User: The target is Lectin 1 from Celastraceae, possibly a single domain of it, and the binder is an 81-residue minibinder.

Target sequence: MASTIIATGPTYRVYCRAAPNYNMTVGKGVAFLAPIDETNELQYWYKDDTYSYIKDEAGLPAFSLVNKATGLTLKHSNHHPVPVKLVTYNPNVVDESVLWSQADDRGDGYSAIRSLTNPASHLEAAPLNDWSYNGAIIMGGVWIDAYNQQWKIEPHTG

Starting design: QNFDEEFGNLPPEFWVELWQKYPDLFEDLVDEIDEADSKGESFSKKDFKELEKKHGVDIKKMYKKFLKKREKKLKKKLKKQ

The predicted pose of the binder on its target:
Amino acid sequence: MASTIIATGPTYRVYCRAAPNYNMTVGKGVAFLAPIDETNELQYWYKDDTYSYIKDEAGLPAFSLVNKATGLTLKHSNHHPVPVKLVTYNPNVVDESVLWSQADDRGDGYSAIRSLTNPASHLEAAPLNDWSYNGAIIMGGVWIDAYNQQWKIEPHTG
Amino acid sequence: QNFDEEFGNLPPEFWVELWQKYPDLFEDLVDEIDEADSKGESFSKKDFKELEKKHGVDIKKMYKKFLKKREKKLKKKLKKQ
């Protein structure tokens, strides 16, 4: 029986500067922000560096964010603003559409996460009308240096 | 009001509404917009009608209702300033 080949290693919470008490999570094929829940493995992500030898135009190494509970990974879109897609991660096949790079520090350890092949596309959390981030969908967006486009990939403490 | 001309600029709150009510439609719409854009094409009226038929949802009507709710909400905020 073949071993399951999935991302391994330490796990991370992924959160943006606009909503530090909310974690990126997955539900029904959508990536979104939810209140921190350390018991919920849907809020746990691997930072897979299998393809870190591939660099963006600034020389930054590529990575994929792989959801621990589902094995789904973020796929950038060719269009924005559009929700990012979730697809099954296969670390044995180079798929540049699931590769991202993390840009320069914008302050306090936050930075943009950019699509490797479409550098105009940045991860952003789309705020609701009342500026609430509970349930905010993760989208690909044009960079405007807003706090909902500035991210940390931070090890879980516990 | 022409939904086809606005498909590239759908508000995030409308995407949330689609996801909550019709998650399969949400996924198909994201895929279709992305595929059309990758070909340098506009999302066609025929493709849109096929999605509405496939899922049994009048997306244009849903969007018009969404815009009315958003407009009403904005008017309330302006009055409270």
């Amino acid at each position: 029986m073949a071993s399951t080949i999935i991302a391994t290693g330490p796990t991370y919470r992924v959160y943006c500067r606009a909503a530090p008490n909310y974690n990126m999570t997955v539900g029904k094929g959508v990536a979104f922000l939810a209140p921190i829940d350390e018991t919920n493995e849907l809020q746990y992500w691997y930072k897979d560096d299998t393809y870190s030898y591939i660099k963006d135009e600034a020389g930054l190494p590529a990575f994929s964010l792989v959801n621990k509970a589902t094995g789904l990974t973020l796929k950038h879109s060719n269009h924005h603003p559009v929700p990012v897609k979730l697809v099954t991660y296969n670390p044995n096949v180079v798929d540049e559409s699931v590769l991202w790079s993390q840009a320069d520090d914008r302050g306090d350890g936050y930075s943009a996460i950019r699509s490797l092949t479409n550098p105009a596309s940045h991860l952003e959390a789309a705020p609701l009308n009342d500026w609430s981030y509970n349930g905010a969908i993760i989208m690909g967006g044009v960079w405007i240096d807003a706090y909902n486009q500035q991210w940390k990939i931070e090890p879980h403490t516990g | 009001q022409n939904f086809d001309e606005e498909f590239g600029n759908l508000p995030p709150e409308f995407w949330v509404e689609l996801w909550q009510k019709y998650p399969d439609l949400f996924e198909d719409l994201v895929d279709e917009i992305d595929e059309a854009d990758s070909k340098g094409e506009s999302f066609s009226k025929k493709d849109f009608k096929e999605l509405e038929k496939k899922h049994g949802v009048d997306i244009k009507k849903m969007y018009k209702k969404f815009l009315k709710k958003r407009e009403k909400k904005l008017k309330k905020k302006l009055k409270k300033q």

Where does the binder sit?

Advisor: It covers a patch of strands and loops. Binder helix 1 lies against nonpolar target residues, including V30, P83, L128, I137 and M139. Helix 2 shares that surface and extends to the target's more polar N78, H79 and K85. All structures and outcomes here are computed predictions, with no binding measured.

User: The first candidate carries G8L, W15V, F26M and V30D. How does it fare?

Advisor: It ranks far worse than the start, with no reliable placement on the target. Binder G8, in a loop, only grazes the site, but W15 rests on target P83 and M139, F26 on target V30, P83 and I137, and the binder's own V30 on target P83 and K85. Removing aromatic rings and putting a charge beside a proline could both hurt.

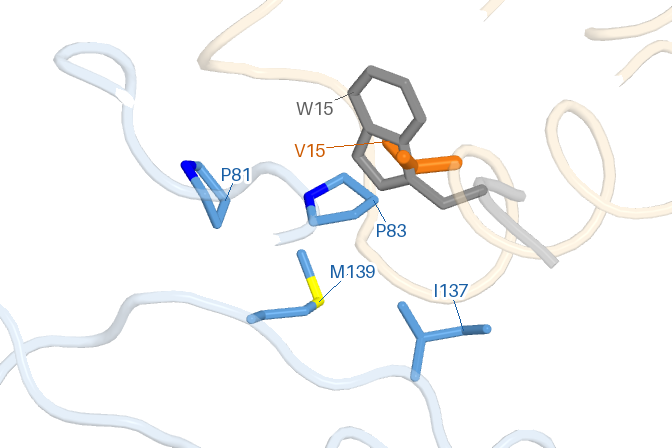
W15V near target P81, P83, I137 and M139, with the old side chain gray, the new one orange and target residues blue. Throughout, dashed lines are the polar contacts of just the one model drawn; a bond that most other predictions lack is treated as absent in the text.

User: What about F26N with D31Y, both in helix 2?

Advisor: The pair is predicted to bind much more weakly, and its position is uncertain. Asparagine brings a polar amide to the nonpolar patch under binder F26, while tyrosine cannot keep D31's salt bridge to target K85. Either could be responsible.

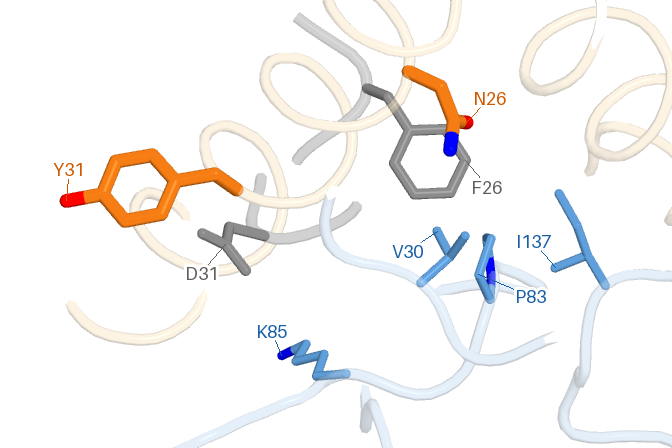
F26N and D31Y with target V30, P83, K85 and I137.

User: And E13Y, W15V, V16Y and V30I?

Advisor: These are expected to reduce affinity sharply, leaving no dependable pose. Binder E13 hardly reaches the target, and V30I adds little bulk. Likelier causes are the lost W15 ring or crowding where binder V16 meets target L128 and I137, though neither is isolated.

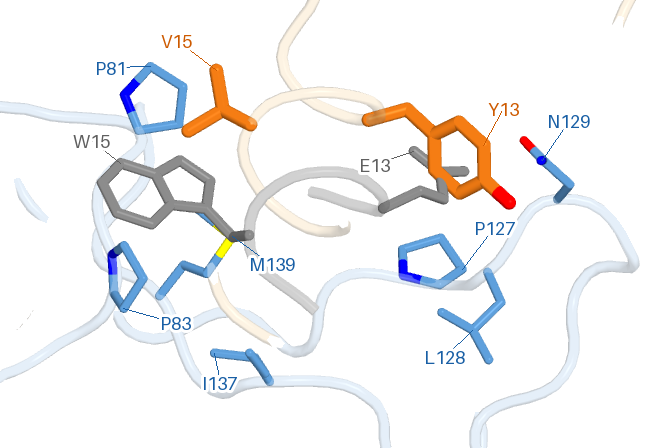
W15V and E13Y, laid onto the earlier pose, near target P83, P127, N129 and M139.

User: What does D34E do alone?

Advisor: It leaves predicted affinity about unchanged. The longer acid on helix 2 keeps the salt bridge to target K85, adds another to target K75 and touches target S77. Meanwhile binder V30 loses target K85, and binder I33 shifts from target H79 to V82. Gains and losses may cancel, and the mutation is not kept.

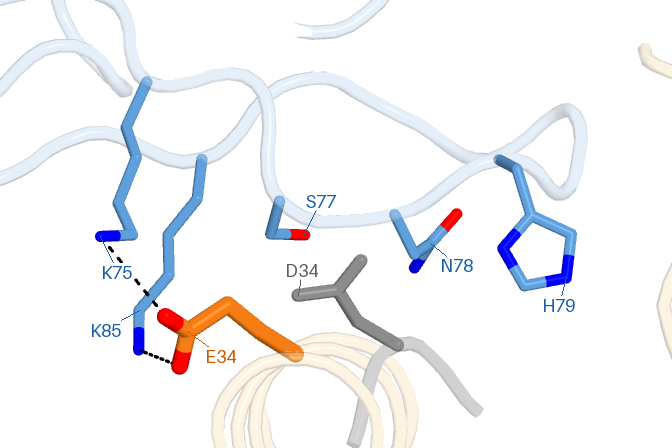
D34E with target K75, S77 and K85.

User: How does F26I compare?

Advisor: It ranks about level with the start and is set aside. Isoleucine only brushes target V30 and P83 and no longer reaches I137, while binder E27 settles against target G29. The full ring seems dispensable here, at least when its replacement is nonpolar.

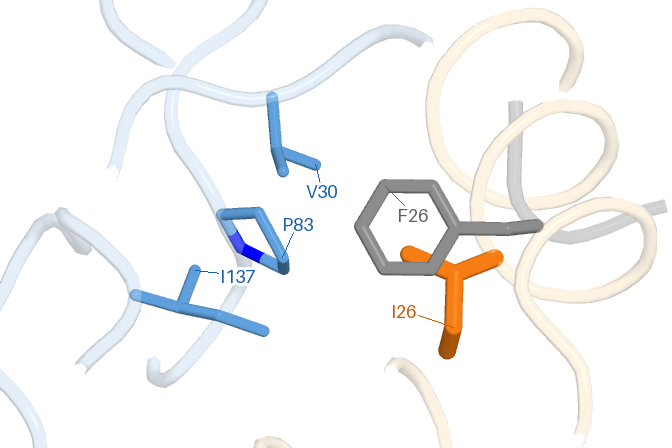
F26I with target V30, P83 and I137.

User: And V16I, in helix 1?

Advisor: Expected affinity is much the same, so valine stays. Both side chains lie against target L128 and I137, suggesting room for the extra carbon. Binder W19 gains a hydrogen bond to the target's K28 backbone and binder I33 reaches target V82, without evident benefit.

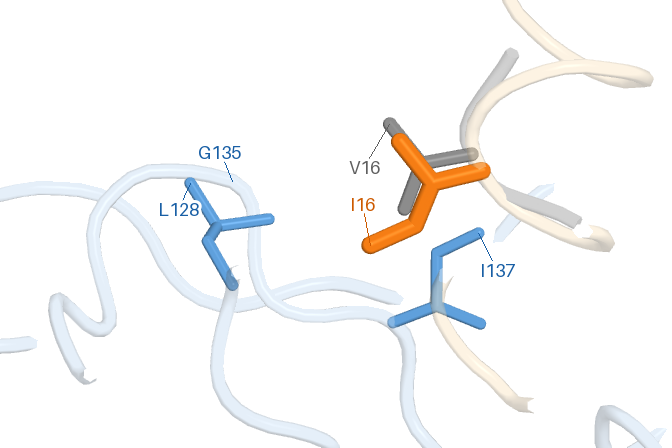
V16I with target L128, G135 and I137.

User: What happens with W15E, W19A, D37S and K73N?

Advisor: Much weaker binding is predicted, with no settled pose. Helix 1 loses both tryptophans, including W19 over target V30, F32 and I137, which probably strips away much of its nonpolar contact. Shortening binder D37 may also break its hydrogen bond to target H79. Binder K73, in helix 4, has little contact to lose.

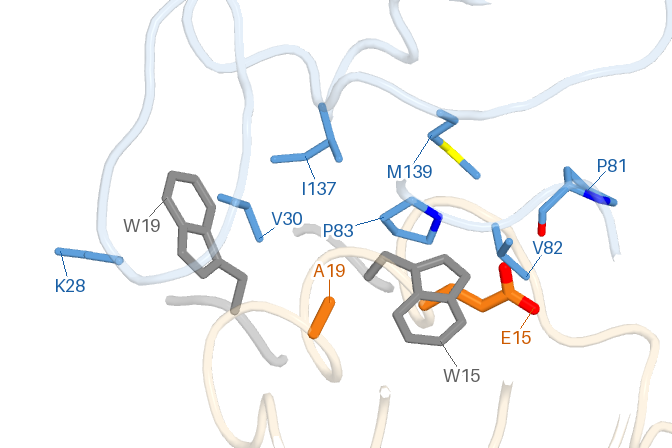
W15E and W19A with target V30, P83, I137 and M139.

User: What about W15T, W19Y, I33L and D34S?

Advisor: This candidate ranks worse and cannot be placed with confidence. Threonine offers less surface than binder W15, and serine lacks the charge that pairs D34 with target K85. Those are plausible costs, but they cannot be separated from the smaller ring at 19 or the altered branching at 33.

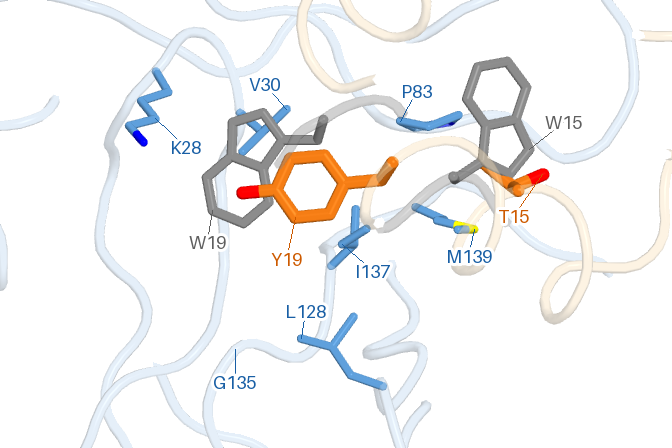
W19Y and W15T with target V30, P83, I137 and M139.

User: And just W15V with W19M?

Advisor: Together they are expected to reduce affinity greatly, and no clear pose emerges. Both replacements are hydrophobic, so greasiness alone appears insufficient. The surface formed by target V30, P83, I137 and M139 probably needs a broad ring from at least one of these positions.

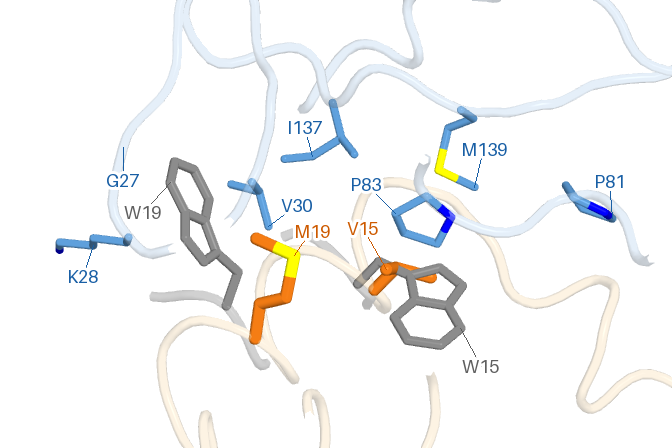
W19M and W15V with target V30, P83, I137 and M139.

User: How do E13L, V30A, I33L and D34E fare?

Advisor: The candidate is predicted to bind more weakly, in an uncertain orientation. Since D34E alone is neutral, suspicion falls on the others or the combination. Alanine may leave a gap over target P83 and K85, and leucine at 33 may fit less well beside target H79.

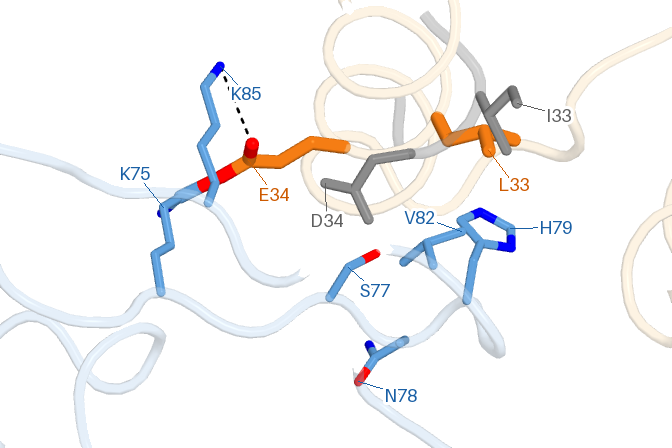
D34E and I33L with target K75, H79, V82 and K85.

User: What does D31R do?

Advisor: It ranks worse, so the start remains the working design. Binder D31 forms a salt bridge with target K85, and arginine would set a positive charge against that lysine. Lost attraction or outright repulsion is a reasonable inference, although there is no trustworthy pose to confirm it.

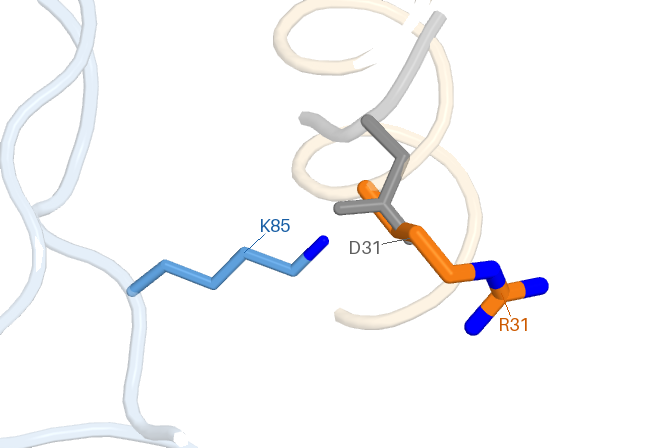
D31R with target K85.

User: What about E27F and V30I, in helix 2?

Advisor: They are expected to enhance affinity, and both enter the working design. Binder E27 has no steady contact, whereas phenylalanine lies on target G29 and V30, where glycine's lack of a side chain may let a ring approach closely. Binder I30 keeps valine's contacts with target P83 and K85, perhaps filling the space better. Either mutation could supply the gain.

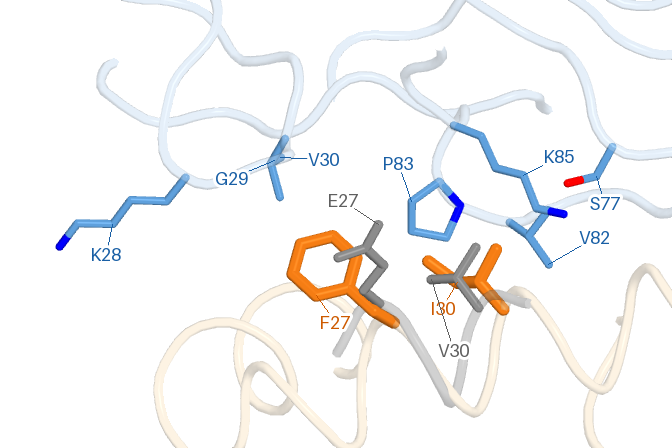
V30I and E27F with target G29, V30, P83 and K85.

User: And W19Y on that background?

Advisor: It is predicted to bind much more tightly and is carried forward. In the working design, binder W19 rests only on target V30, while tyrosine reaches target I137 too. Elsewhere, binder P12, V16 and D34 gain target P81, A126 and K75 respectively, though binder D37 loses its packing against target H79. The smaller ring may let the whole binder seat better.

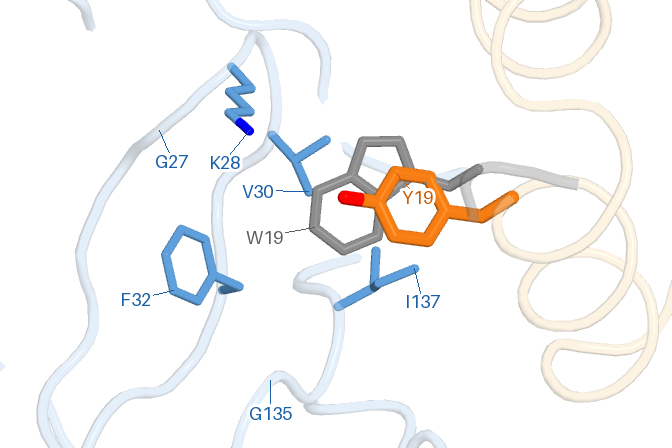
W19Y with target V30, F32 and I137.

User: What happens with Y19W, K21L, F27E and I30V?

Advisor: This ranks far worse than the working design. It amounts to the start plus K21L, at a helix 1 position with no lasting target contact. Binder E27 gives up the ring's packing on target G29 and V30. Binder W19 touches target V30, F32 and I137, and binder V16 gains target I137, so touching more residues need not mean a better fit.

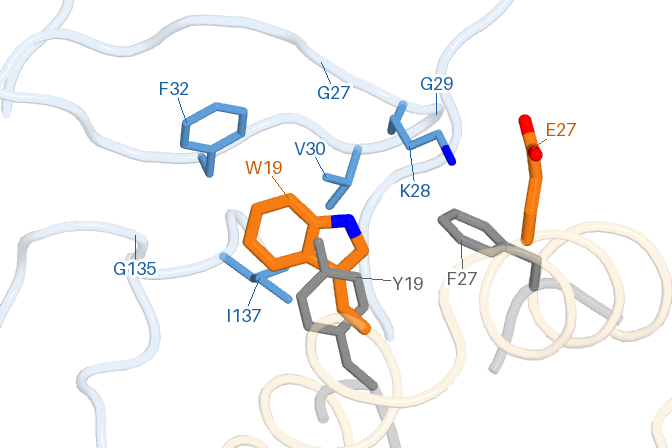
Y19W and F27E with target G29, V30, F32 and I137.

User: How about W15M and F26Y?

Advisor: Predicted affinity drops steeply, and the placement becomes unreliable. In the working design, W15 hydrogen-bonds to the target's P81 backbone and covers target V82, P83 and M139. Methionine has neither the ring nor its NH donor. F26Y adds a hydroxyl near nonpolar target P83 and I137, which may also cost something.

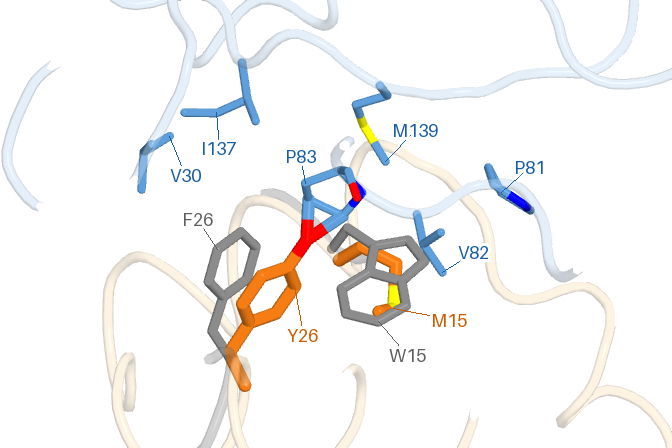
W15M and F26Y with target P81, P83, I137 and M139.

User: What about E17H, A36V, R70Y and K77H?

Advisor: The set ranks better and becomes the working design. None of the original residues contacts the target steadily. On helix 4, Y70 now lies against target N129 and W131 and hydrogen-bonds to the latter, which binder H77 also touches. H17 in helix 1 and V36 in helix 2 merely skim the target.

Backbone hydrogen bonds also appear from binder E13 to target N129 and from binder F43 to target H79, while the losses include binder K73's salt bridge to target D130. Rings gathering around target W131 are a plausible explanation, but no mutation is tested alone.

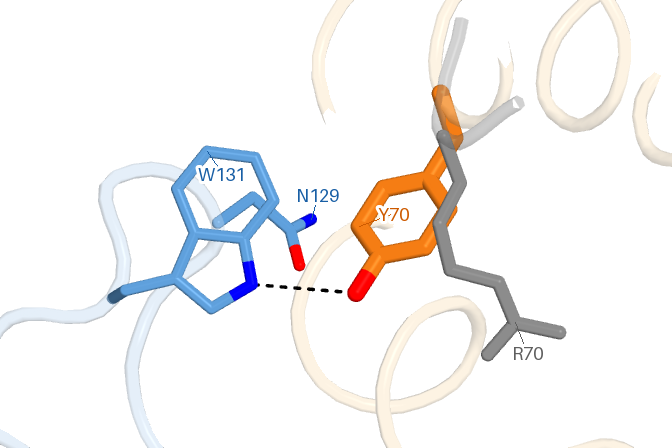
R70Y with target N129 and W131, the old binder laid onto the new pose.

User: And I33L with H77K?

Advisor: These are expected to reduce affinity. Binder L33 still meets target H79 and V82, but nearby, binder F43 loses its hydrogen bond to target H79 and binder D37 its packing on target S77. Lysine at 77 trades contact with target W131 for a salt bridge to target D130, and binder E13's backbone bond disappears. The salt bridge apparently does not compensate.

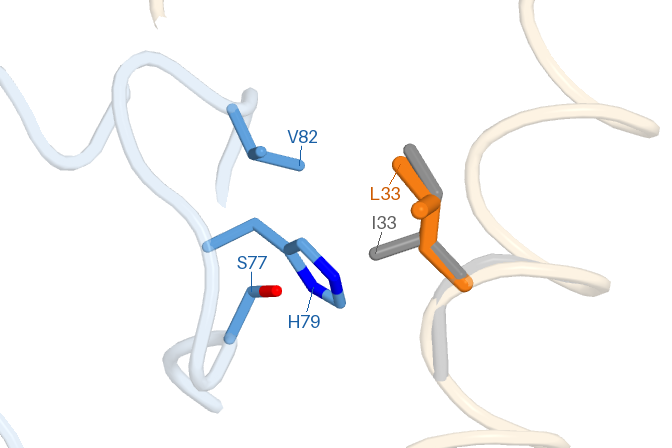
I33L with target S77, H79 and V82.

User: How do V16N and F27L fare?

Advisor: Weaker binding is predicted. Binder N16 keeps contact with target L128 and hydrogen-bonds to the backbone of target A126, P127 and I137, but burying an amide costs it its bonds to water. Binder L27 retains target G29 while losing target V30, and binder E13 and K73 lose their hydrogen bonds to target N129. Either mutation may account for the decline.

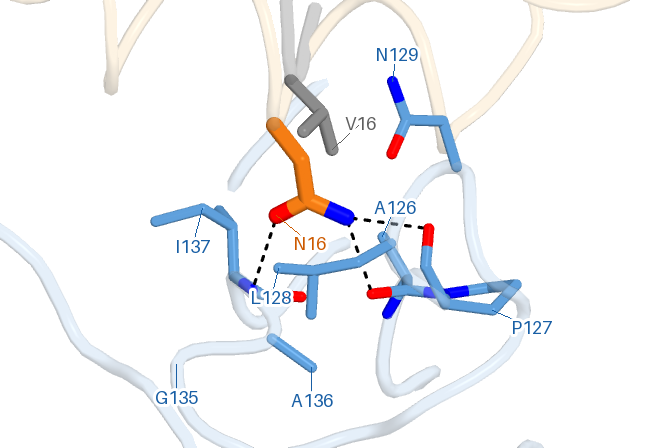
V16N with target A126, P127, L128 and I137.

User: Which design ranks best overall?

Advisor: The one carrying E17H, W19Y, E27F, V30I, A36V, R70Y and K77H. It ranks far better than the start and has a confidently predicted interface.

Final design: QNFDEEFGNLPPEFWVHLYQKYPDLFFDLIDEIDEVDSKGESFSKKDFKELEKKHGVDIKKMYKKFLKKYEKKLKKHLKKQ

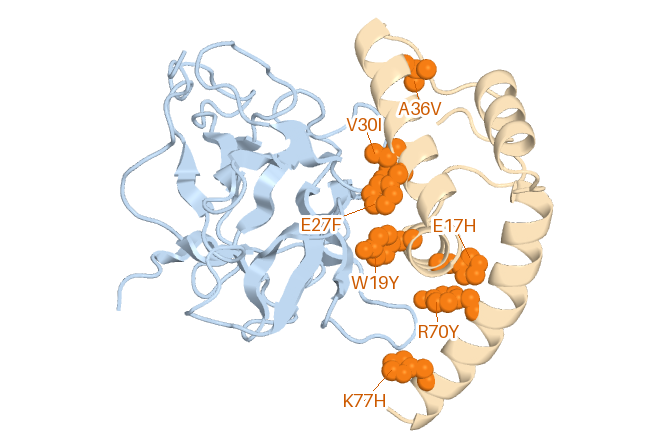
The final complex, with the target pale blue, the binder pale orange and side chains that differ from the start as orange spheres.

User: What does this target want from a binder?

Advisor: The predictions favor a well-fitted nonpolar center with polar contacts alongside. On helix 1, that means tryptophan at 15 over target P83 and M139, valine or isoleucine at 16, and tyrosine at 19 against target V30 and I137, the clearest single gain. On helix 2, they favor a nonpolar residue at 26, F27 together with I30, isoleucine at 33, and acids at 31 and 34 facing target K85, with 34 also reaching target K75. On helix 4, rings at 70 and 77 beside target W131 are supported as part of a group.

They disfavor a positive charge at binder position 31. Every candidate that replaces W15 also ranks worse, though always with other mutations present. Extra hydrogen bonds or salt bridges bring no predicted gain in the candidates that give up existing contacts along the way.